Mutations in a nanobody designed against a RelE/ParE family toxin

The target was a type II toxin-antitoxin system RelE/ParE family toxin from Robertmurraya, or possibly one domain of it.

Target sequence: MEKILKQTEKKNKHLYSELIKKRQEIVNDPLIGTKLKGDLKEFRSLDFKFKGHELRICYAYYQEDNHVVFLYAGTRENFYDEVKRYVNR

Starting nanobody, numbered sequentially: EVQLVESGGGLVQAGESLRLSCAASGSVSGELFWGWYRQPPGKQREGVAAIHIDGSTKYAESVKGRFAISKANAKNTVYLQMNSLRPEDTAVYYCKVAVVGGKYWGQGTQVTVSS

Predicted complex (target, then binder):
């Protein structure tokens, strides 16, 4: 996710600001996202709209470690392909 | 399956530095974070430092400013640079990796800091 944020900061400051805001919301309340199902049950997503596009942030929350691990931010269309790439790597 | 091997521990004097390494043997896929943990004599294991897949880091308050975690992506290796060591840093240090579907621990390396 850090790579996506750096690219967005250079190209679209409004989207960057929105992504930073959503990331902070998740850090403050890691249970805010919806658990995914099946083989992706370790992950949560927070869905939101920005300028007519539906976006998702995918993350994992490890409560015992108190870690929020961000995986992906982007469109819903690419979401499952990107998460499955991690699962199958 | 993943096997983790820690190295770089030893006996040092207070104020000195050590660099721990944790190398993965086998395939590491889908990693989400790497962490260093330590178990002081007679105490519970505690978290020390972590590096997440997105590059962000987290530190225990007692080590902030003295310890630094880093990752060599090409080598599947994480490091813990430990500066300004104190006797209370004496512990067995463990490496952990969390992946999709699993968590793996190393066997530990002893760090002893004498006054």
């Amino acid at each position: 996710m850090e790579k996506i944020l750096k690219q967005t900061e250079k190209k679209n400051k409004h989207l960057y600001s929105e992504l930073i805001k959503k990331r902070q919301e998740i850090v403050n309340d890691p249970l805010i996202g919806t658990k995914l199902k099946g083989d992706l049950k370790e992950f949560r997503s927070l869905d939101f709209k920005f300028k007519g596009h539906e976006l998702r942030i995918c993350y994992a929350y490890y409560q015992e470690d108190n870690h929020v691990v961000f995986l992906y931010a982007g469109t819903r269309e690419n979401f499952y392909d990107e998460v499955k790439r991690y699962v199958n790597r | 399956e993943v096997q983790l091997v820690e190295s770089g521990g030893g006996l040092v004097q207070a104020g000195e530095s050590l660099r721990l390494s944790c190398a993965a043997s086998g395939s590491v896929s889908g990693e989400l974070f790497w962490g260093w943990y330590r178990q002081p004599p007679g105490k519970q294991r505690e978290g020390v430092a972590a590096i997440h897949i997105d590059g962000s880091t987290k530190y225990a308050e007692s080590v902030k400013g003295r310890f630094a975690i880093s990752k060599a992506n090409a080598k599947n290796t994480v490091y813990l640079q430990m500066n300004s060591l104190r006797p209370e840093d004496t512990a067995v240090y463990y490496c952990k990796v969390a992946v999709v579907g699993g968590k793996y621990w190393g066997q530990g390396t002893q760090v002893t800091v004498s006054s």

All structures and outcomes were computed, and none was tested experimentally.

The first step made L32->P and F33->L in the binder's CDR1. L32 had rested against target F43 and Y62, and F33 against target Y62, D65, H67 and V69. With this pair included, the binder was predicted to fall far short of the starting design, which was kept. No reliable pose emerged; proline may have distorted the loop, or leucine covered less surface than the ring.

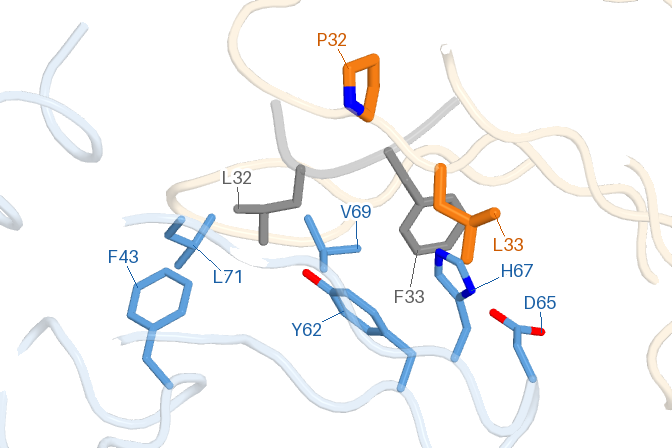
L32->P and F33->L near target F43, Y62, H67 and V69, with old side chains gray, new ones orange and target residues blue. Only one of the repeated predictions is pictured each time, with dashes for its possible hydrogen bonds; some don't hold up in repeat predictions, and the text doesn't count them.

S29->W and G30->E changed CDR1 residues that grazed target R89. Against the starting design, the computed outcome was strongly negative for binding, and both were dropped. With no dependable pose, contacts could not explain the loss.

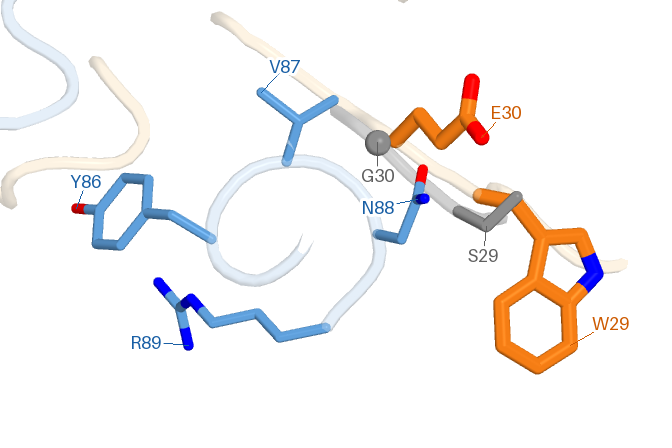
S29->W and G30->E near target V87, N88 and R89.

Next came S29->T, also beside target R89, and V100->H in CDR3, where valine lay against target F43 and V87. With these in place, predicted binding rose, giving a new best design so far. T29 still only grazed R89. H100 kept valine's contacts, added target L40 and E42, and hydrogen-bonded to E42 and the target's D39 backbone. A ring that both packs and hydrogen-bonds probably suited this partly polar loop, although the mutations were not tested separately.

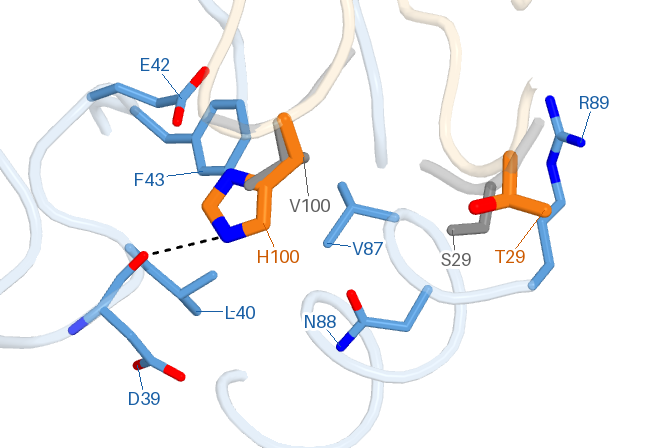
V100->H and S29->T with target D39, L40, E42, F43 and R89.

I53->V and D54->R altered CDR2, where I53 touched target Y86, and D54 touched target E2 and formed a salt bridge with target R23. The modelled hold became far looser, and the pair was discarded. No pose was reliable, but placing arginine opposite R23 plausibly turned attraction into repulsion.

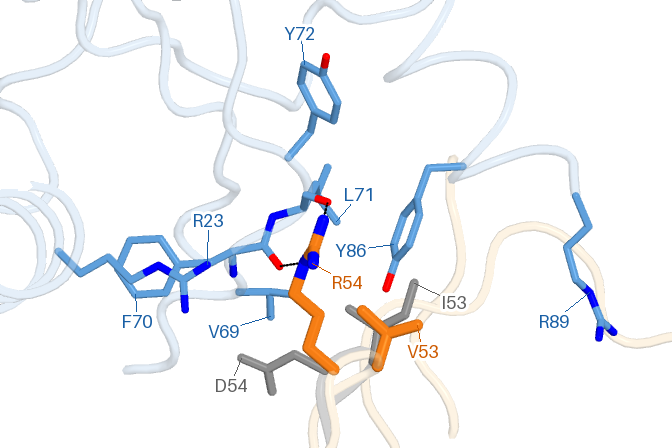
I53->V and D54->R near target R23 and Y86.

T29->Q and G55->A replaced one residue that brushed target R89 and another without steady contact. The predictions suggested the binder might well bind about as before, and neither was adopted. Neither new residue engaged the target consistently, which probably explains the indifference.

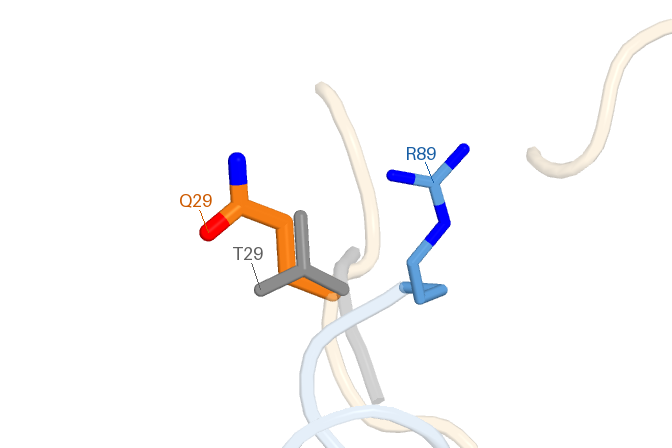
T29->Q beside target R89.

T29->K, at the same fringe position, was paired with H52->L in CDR2, where histidine hydrogen-bonded to target H67 and packed against it and V69. With both included, the binder was expected to outbind the best design so far, and replaced it. K29 barely reached R89. L52 lay against H67 without the hydrogen bond, while binder L32 and I53 gained contact with V69. Better nonpolar packing on this target strand may have outweighed the lost bond.

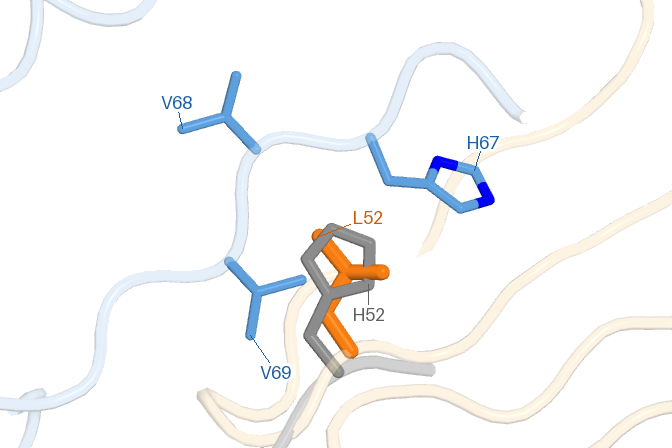
H52->L near target H67, V68 and V69.

The following step combined I53->Q and G101->D. I53 now touched target V69 and R89, and the G101 backbone hydrogen-bonded to target E42. The computed outcome was negative for binding, so neither was kept. Q53 retained only V69, D101 had no steady contact, and binder H100 lost its hydrogen bonds. An acidic side chain near target D39 and E42 may have pushed CDR3 away.

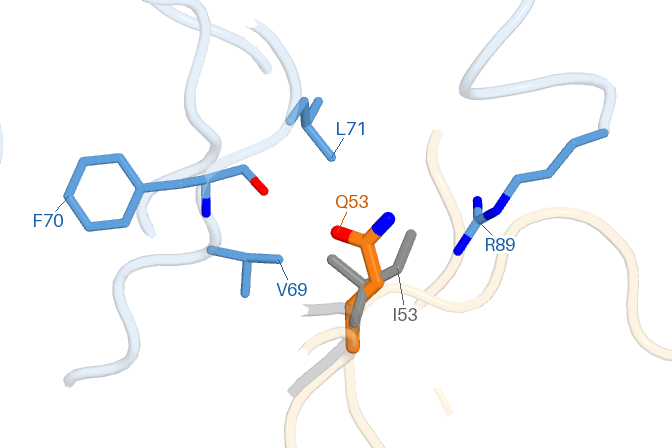
I53->Q near target V69 and R89.

L52->N and H100->Y replaced the leucine on target H67 and the histidine spanning target D39, L40, E42, F43 and V87. Predicted binding fell, and both were set aside. N52 hydrogen-bonded to H67, and Y100 to the backbone of target D39, L40 and K41. However, Y100 lacked histidine's E42 bond and V87 contact, and binder L32 left target V69 and L71. The new polar contacts apparently did not compensate.

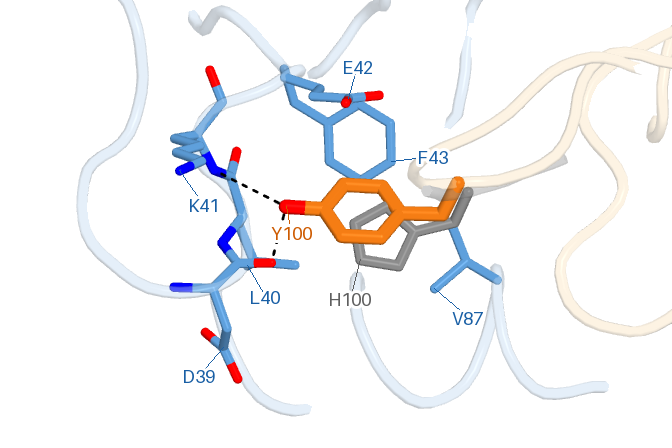
H100->Y with target D39, L40, K41, E42 and F43.

L52->W and K58->R enlarged the residue on target H67 and one that hydrogen-bonded to the target's N66 backbone. The predicted hold was much looser, and the best design so far stood. W52 spread across target Y62, D65, H67 and V69, and R58 added a bond to the D65 backbone. Binder L32 lost Y62, V69 and L71, suggesting that tryptophan crowded out existing packing.

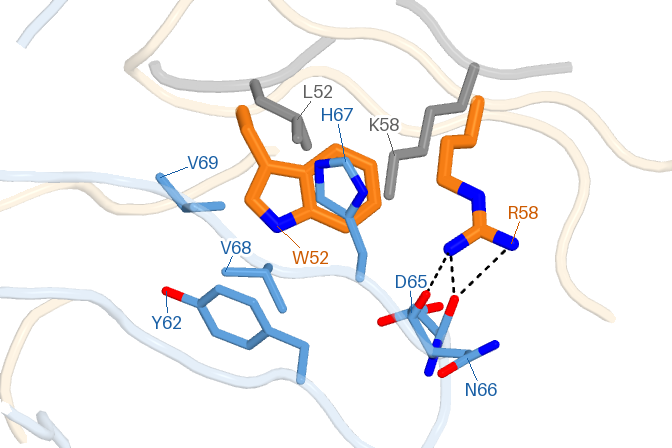
L52->W and K58->R with target Y62, D65, N66, H67 and V69.

L32->F and F33->Y came next. L32 sat against target F43, Y62, V69 and L71, and F33 against target Y62, D65 and H67. In the model, the binder appeared to bind far less avidly, and the pair was rejected. F32 added target V87 and Y33 hydrogen-bonded to D65, while binder I53 lost target R89 and H100 lost target L40. The contacts did not readily explain so large a drop.

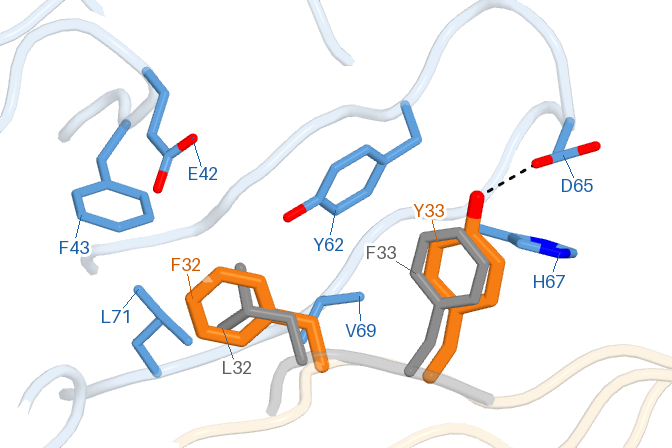
L32->F and F33->Y with target F43, Y62, D65, V69 and L71.

F33->K removed the same ring, and K103->G removed a CDR3 lysine that lay on target Y62 and paired with target D65. With these included, the binder was predicted to underperform the best design so far, which remained. K33 touched Y62, formed a salt bridge with D65 and hydrogen-bonded to target H67, but G103 made no steady contact. The new bridge probably could not repay the loss of both the ring and K103.

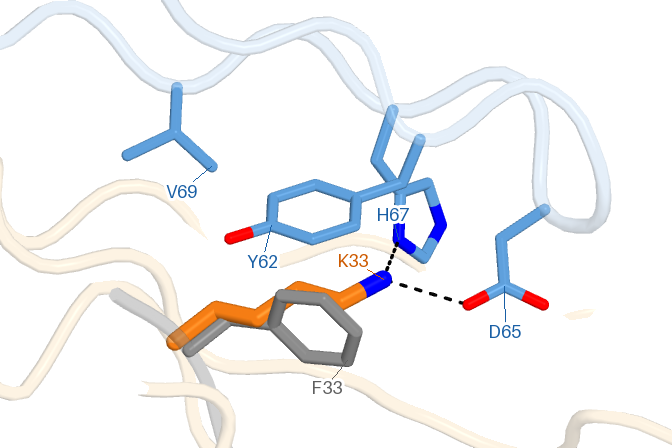
F33->K with target Y62, D65 and H67.

L32->D and A50->Y changed the leucine on the target's F43, Y62, V69 and L71 patch and an alanine against target H67. The computed outcome was sharply negative for binding, and both were dropped. No trustworthy pose formed. Burying a charge in a nonpolar patch is costly, and tyrosine may also have lacked room.

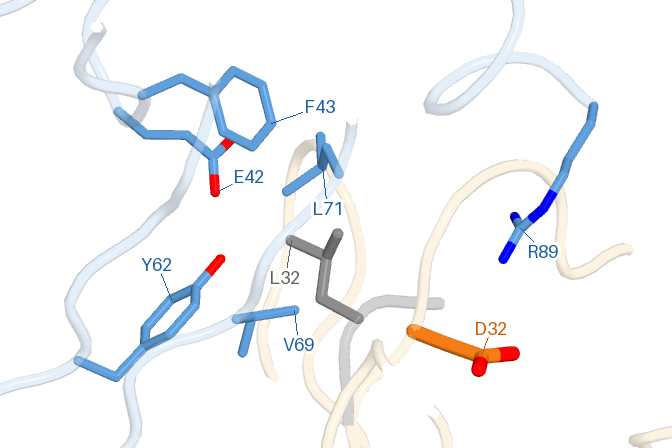
L32->D, laid onto the earlier design's pose, near target F43, Y62, V69 and L71.

L32->A shortened that leucine, while I53->D replaced the isoleucine touching target V69 and R89. Predicted binding fell steeply, so neither was carried forward. The pose was again uncertain; both mutations removed hydrophobic surface that had probably helped seat the binder.

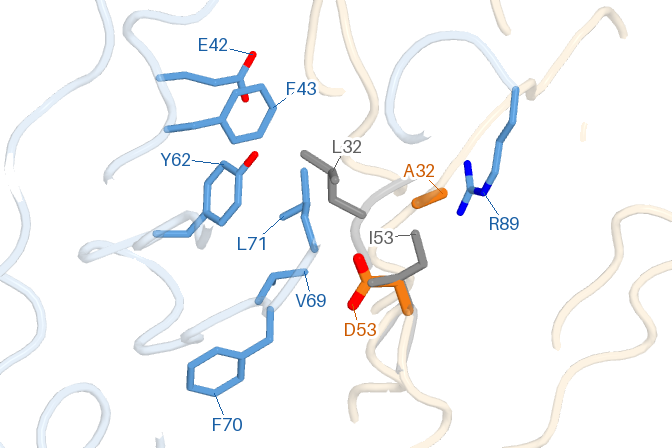
L32->A and I53->D, laid onto the earlier design's pose, near target F43, V69, L71 and R89.

K29->R, at the edge near target R89, accompanied F33->Y, on target Y62, D65 and H67. The modelled hold was neither tighter nor looser, and the best design so far was retained. R29 only skimmed target V87, N88 and R89, while Y33 kept its ring contacts with Y62 and H67 and hydrogen-bonded to D65. Tyrosine thus seemed tolerated, pointing to L32->F as the likelier cause of the earlier loss with F33->Y.

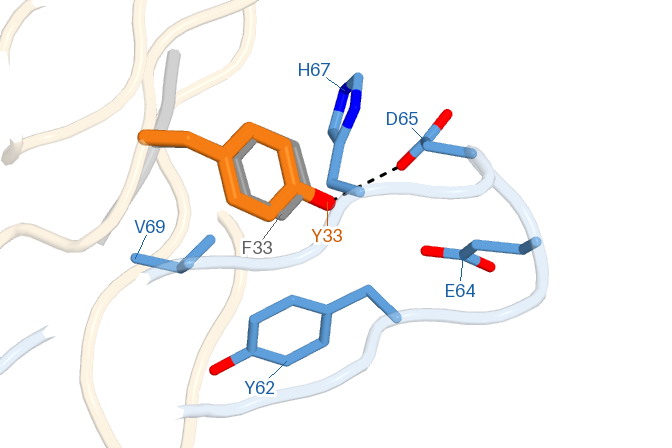
F33->Y with target Y62, D65 and H67.

E31->L and K96->T replaced a CDR1 residue whose backbone hydrogen-bonded to target R89 and a CDR3 lysine salt-bridged to target D65. The binder was predicted to bind much less avidly, and both were discarded. Neither new residue held a contact, and the pose shifted, with binder L32 leaving target Y62 and V69. The lost interactions may have kept the binder in register.

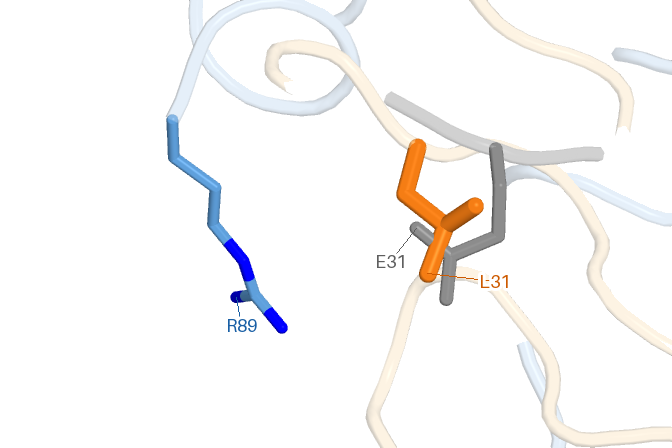
E31->L beside target R89.

L32->G and K103->I removed the leucine from the target's nonpolar patch and the lysine from target Y62 and D65. With these included, the binder was expected to lag far behind the best design so far, which stayed. No credible pose was found, plausibly because a hydrophobic anchor and a salt bridge disappeared together.

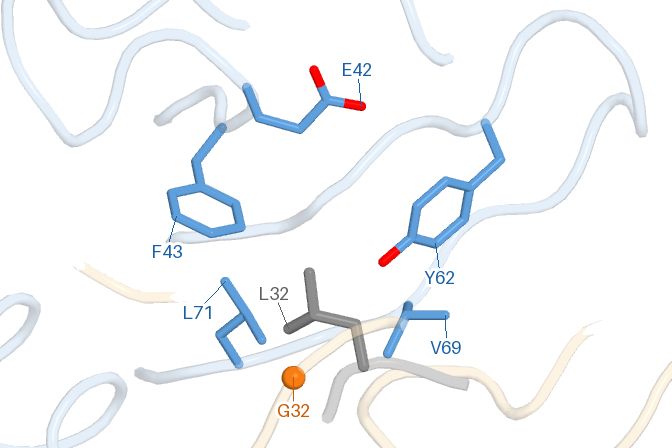
L32->G near target F43, Y62, V69 and L71.

V28->T and G30->A altered CDR1, where V28 had no steady contact and G30 brushed target Y86, V87 and R89. The computed outcome was positive for binding, and this became the best design so far. T28 grazed target N88 and R89, while A30 packed against V87 and made a backbone-to-backbone hydrogen bond with it. A loop better settled on this helix may have outweighed binder L32's loss of target Y62, V69 and L71.

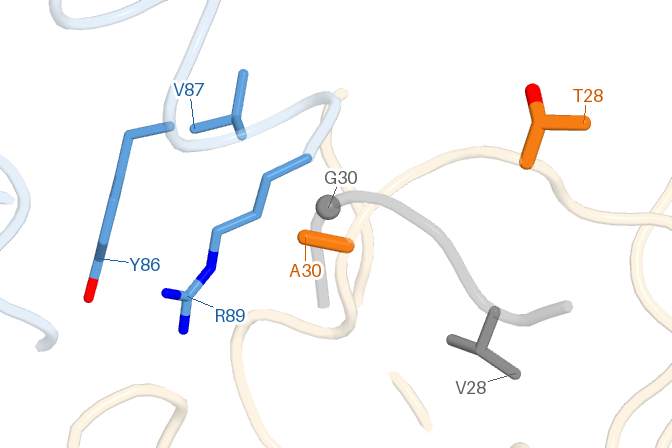
V28->T and G30->A with target Y86, V87 and R89.

A30->F replaced that alanine on target V87, and H100->V removed the histidine from the target's D39 to F43 loop. Predicted binding fell, and neither was kept. F30 touched target L71, Y86 and V87, and binder L32 regained its earlier contacts, but V100 reached only F43 and V87. The hydrogen bonds at both mutated positions were gone, which likely cost more than the added packing returned.

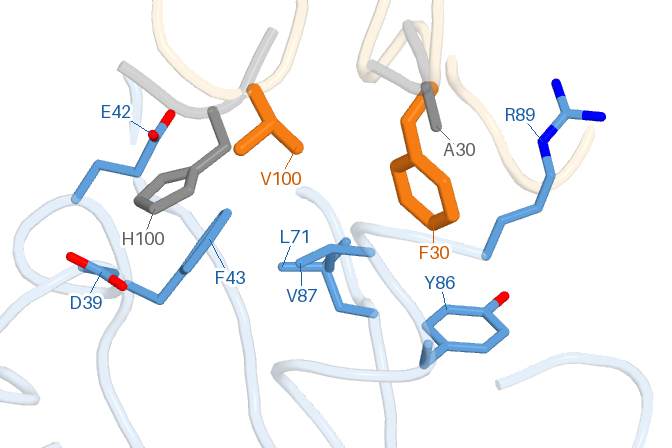
A30->F and H100->V with target D39, E42, F43, Y86 and V87.

F33->R and A50->S replaced the ring on target Y62, D65 and H67 and the alanine on H67. The predicted hold was far looser, and both were rejected. R33 formed salt bridges with target E64 and D65, and S50 hydrogen-bonded to D65. Binder Y37 and K96 lost their bonds to D65, and binder D54 its bridge to target R23, so the new polar contacts seemingly displaced established ones.

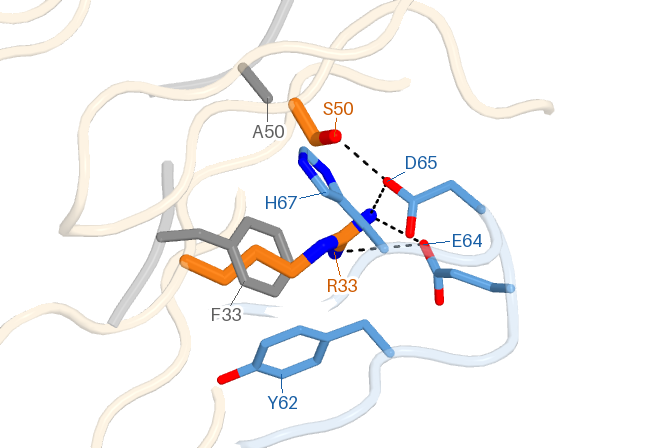
F33->R and A50->S with target Y62, E64, D65 and H67.

The best design overall carried V28->T, S29->K (by way of threonine), G30->A, H52->L and V100->H. It was predicted to bind far better than the starting design, with a confidently modelled interface.

Final sequence: EVQLVESGGGLVQAGESLRLSCAASGSTKAELFWGWYRQPPGKQREGVAAILIDGSTKYAESVKGRFAISKANAKNTVYLQMNSLRPEDTAVYYCKVAVHGGKYWGQGTQVTVSS

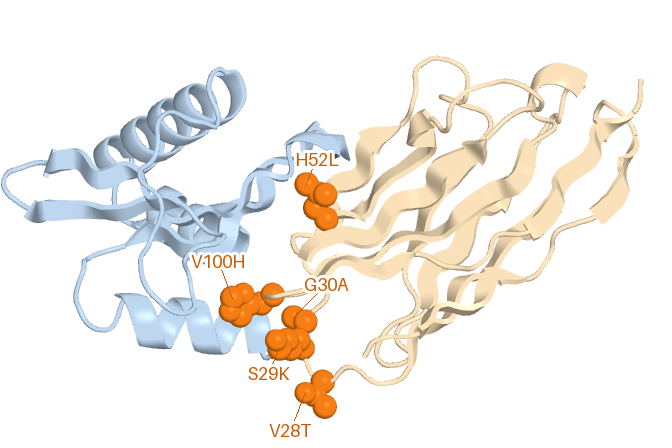
The final complex, with the target pale blue, the binder pale orange and side chains differing from the start as orange spheres.

Because mutations came in pairs, preferences at single positions remained inferences. The predictions favored a nonpolar core of binder residues: L32 against target F43 and V87, an aromatic ring at 33 over target Y62 and H67, a small A50 and medium-sized L52 on H67, and I53 by target Y86. Around it they favored A30 on target V87, H100 and G101 on the target loop containing E42, Y37 and K96 bonded to target D65, K103 on Y62, and an acidic D54 opposite target R23. Binder position 29 accepted several polar side chains. The predictions argued against replacing L32, adding bulk at 30, 50 or 52, placing a positive charge at 33 or 54, putting a polar residue at 53 or an acid at 101, and gaining new contacts at the expense of existing ones.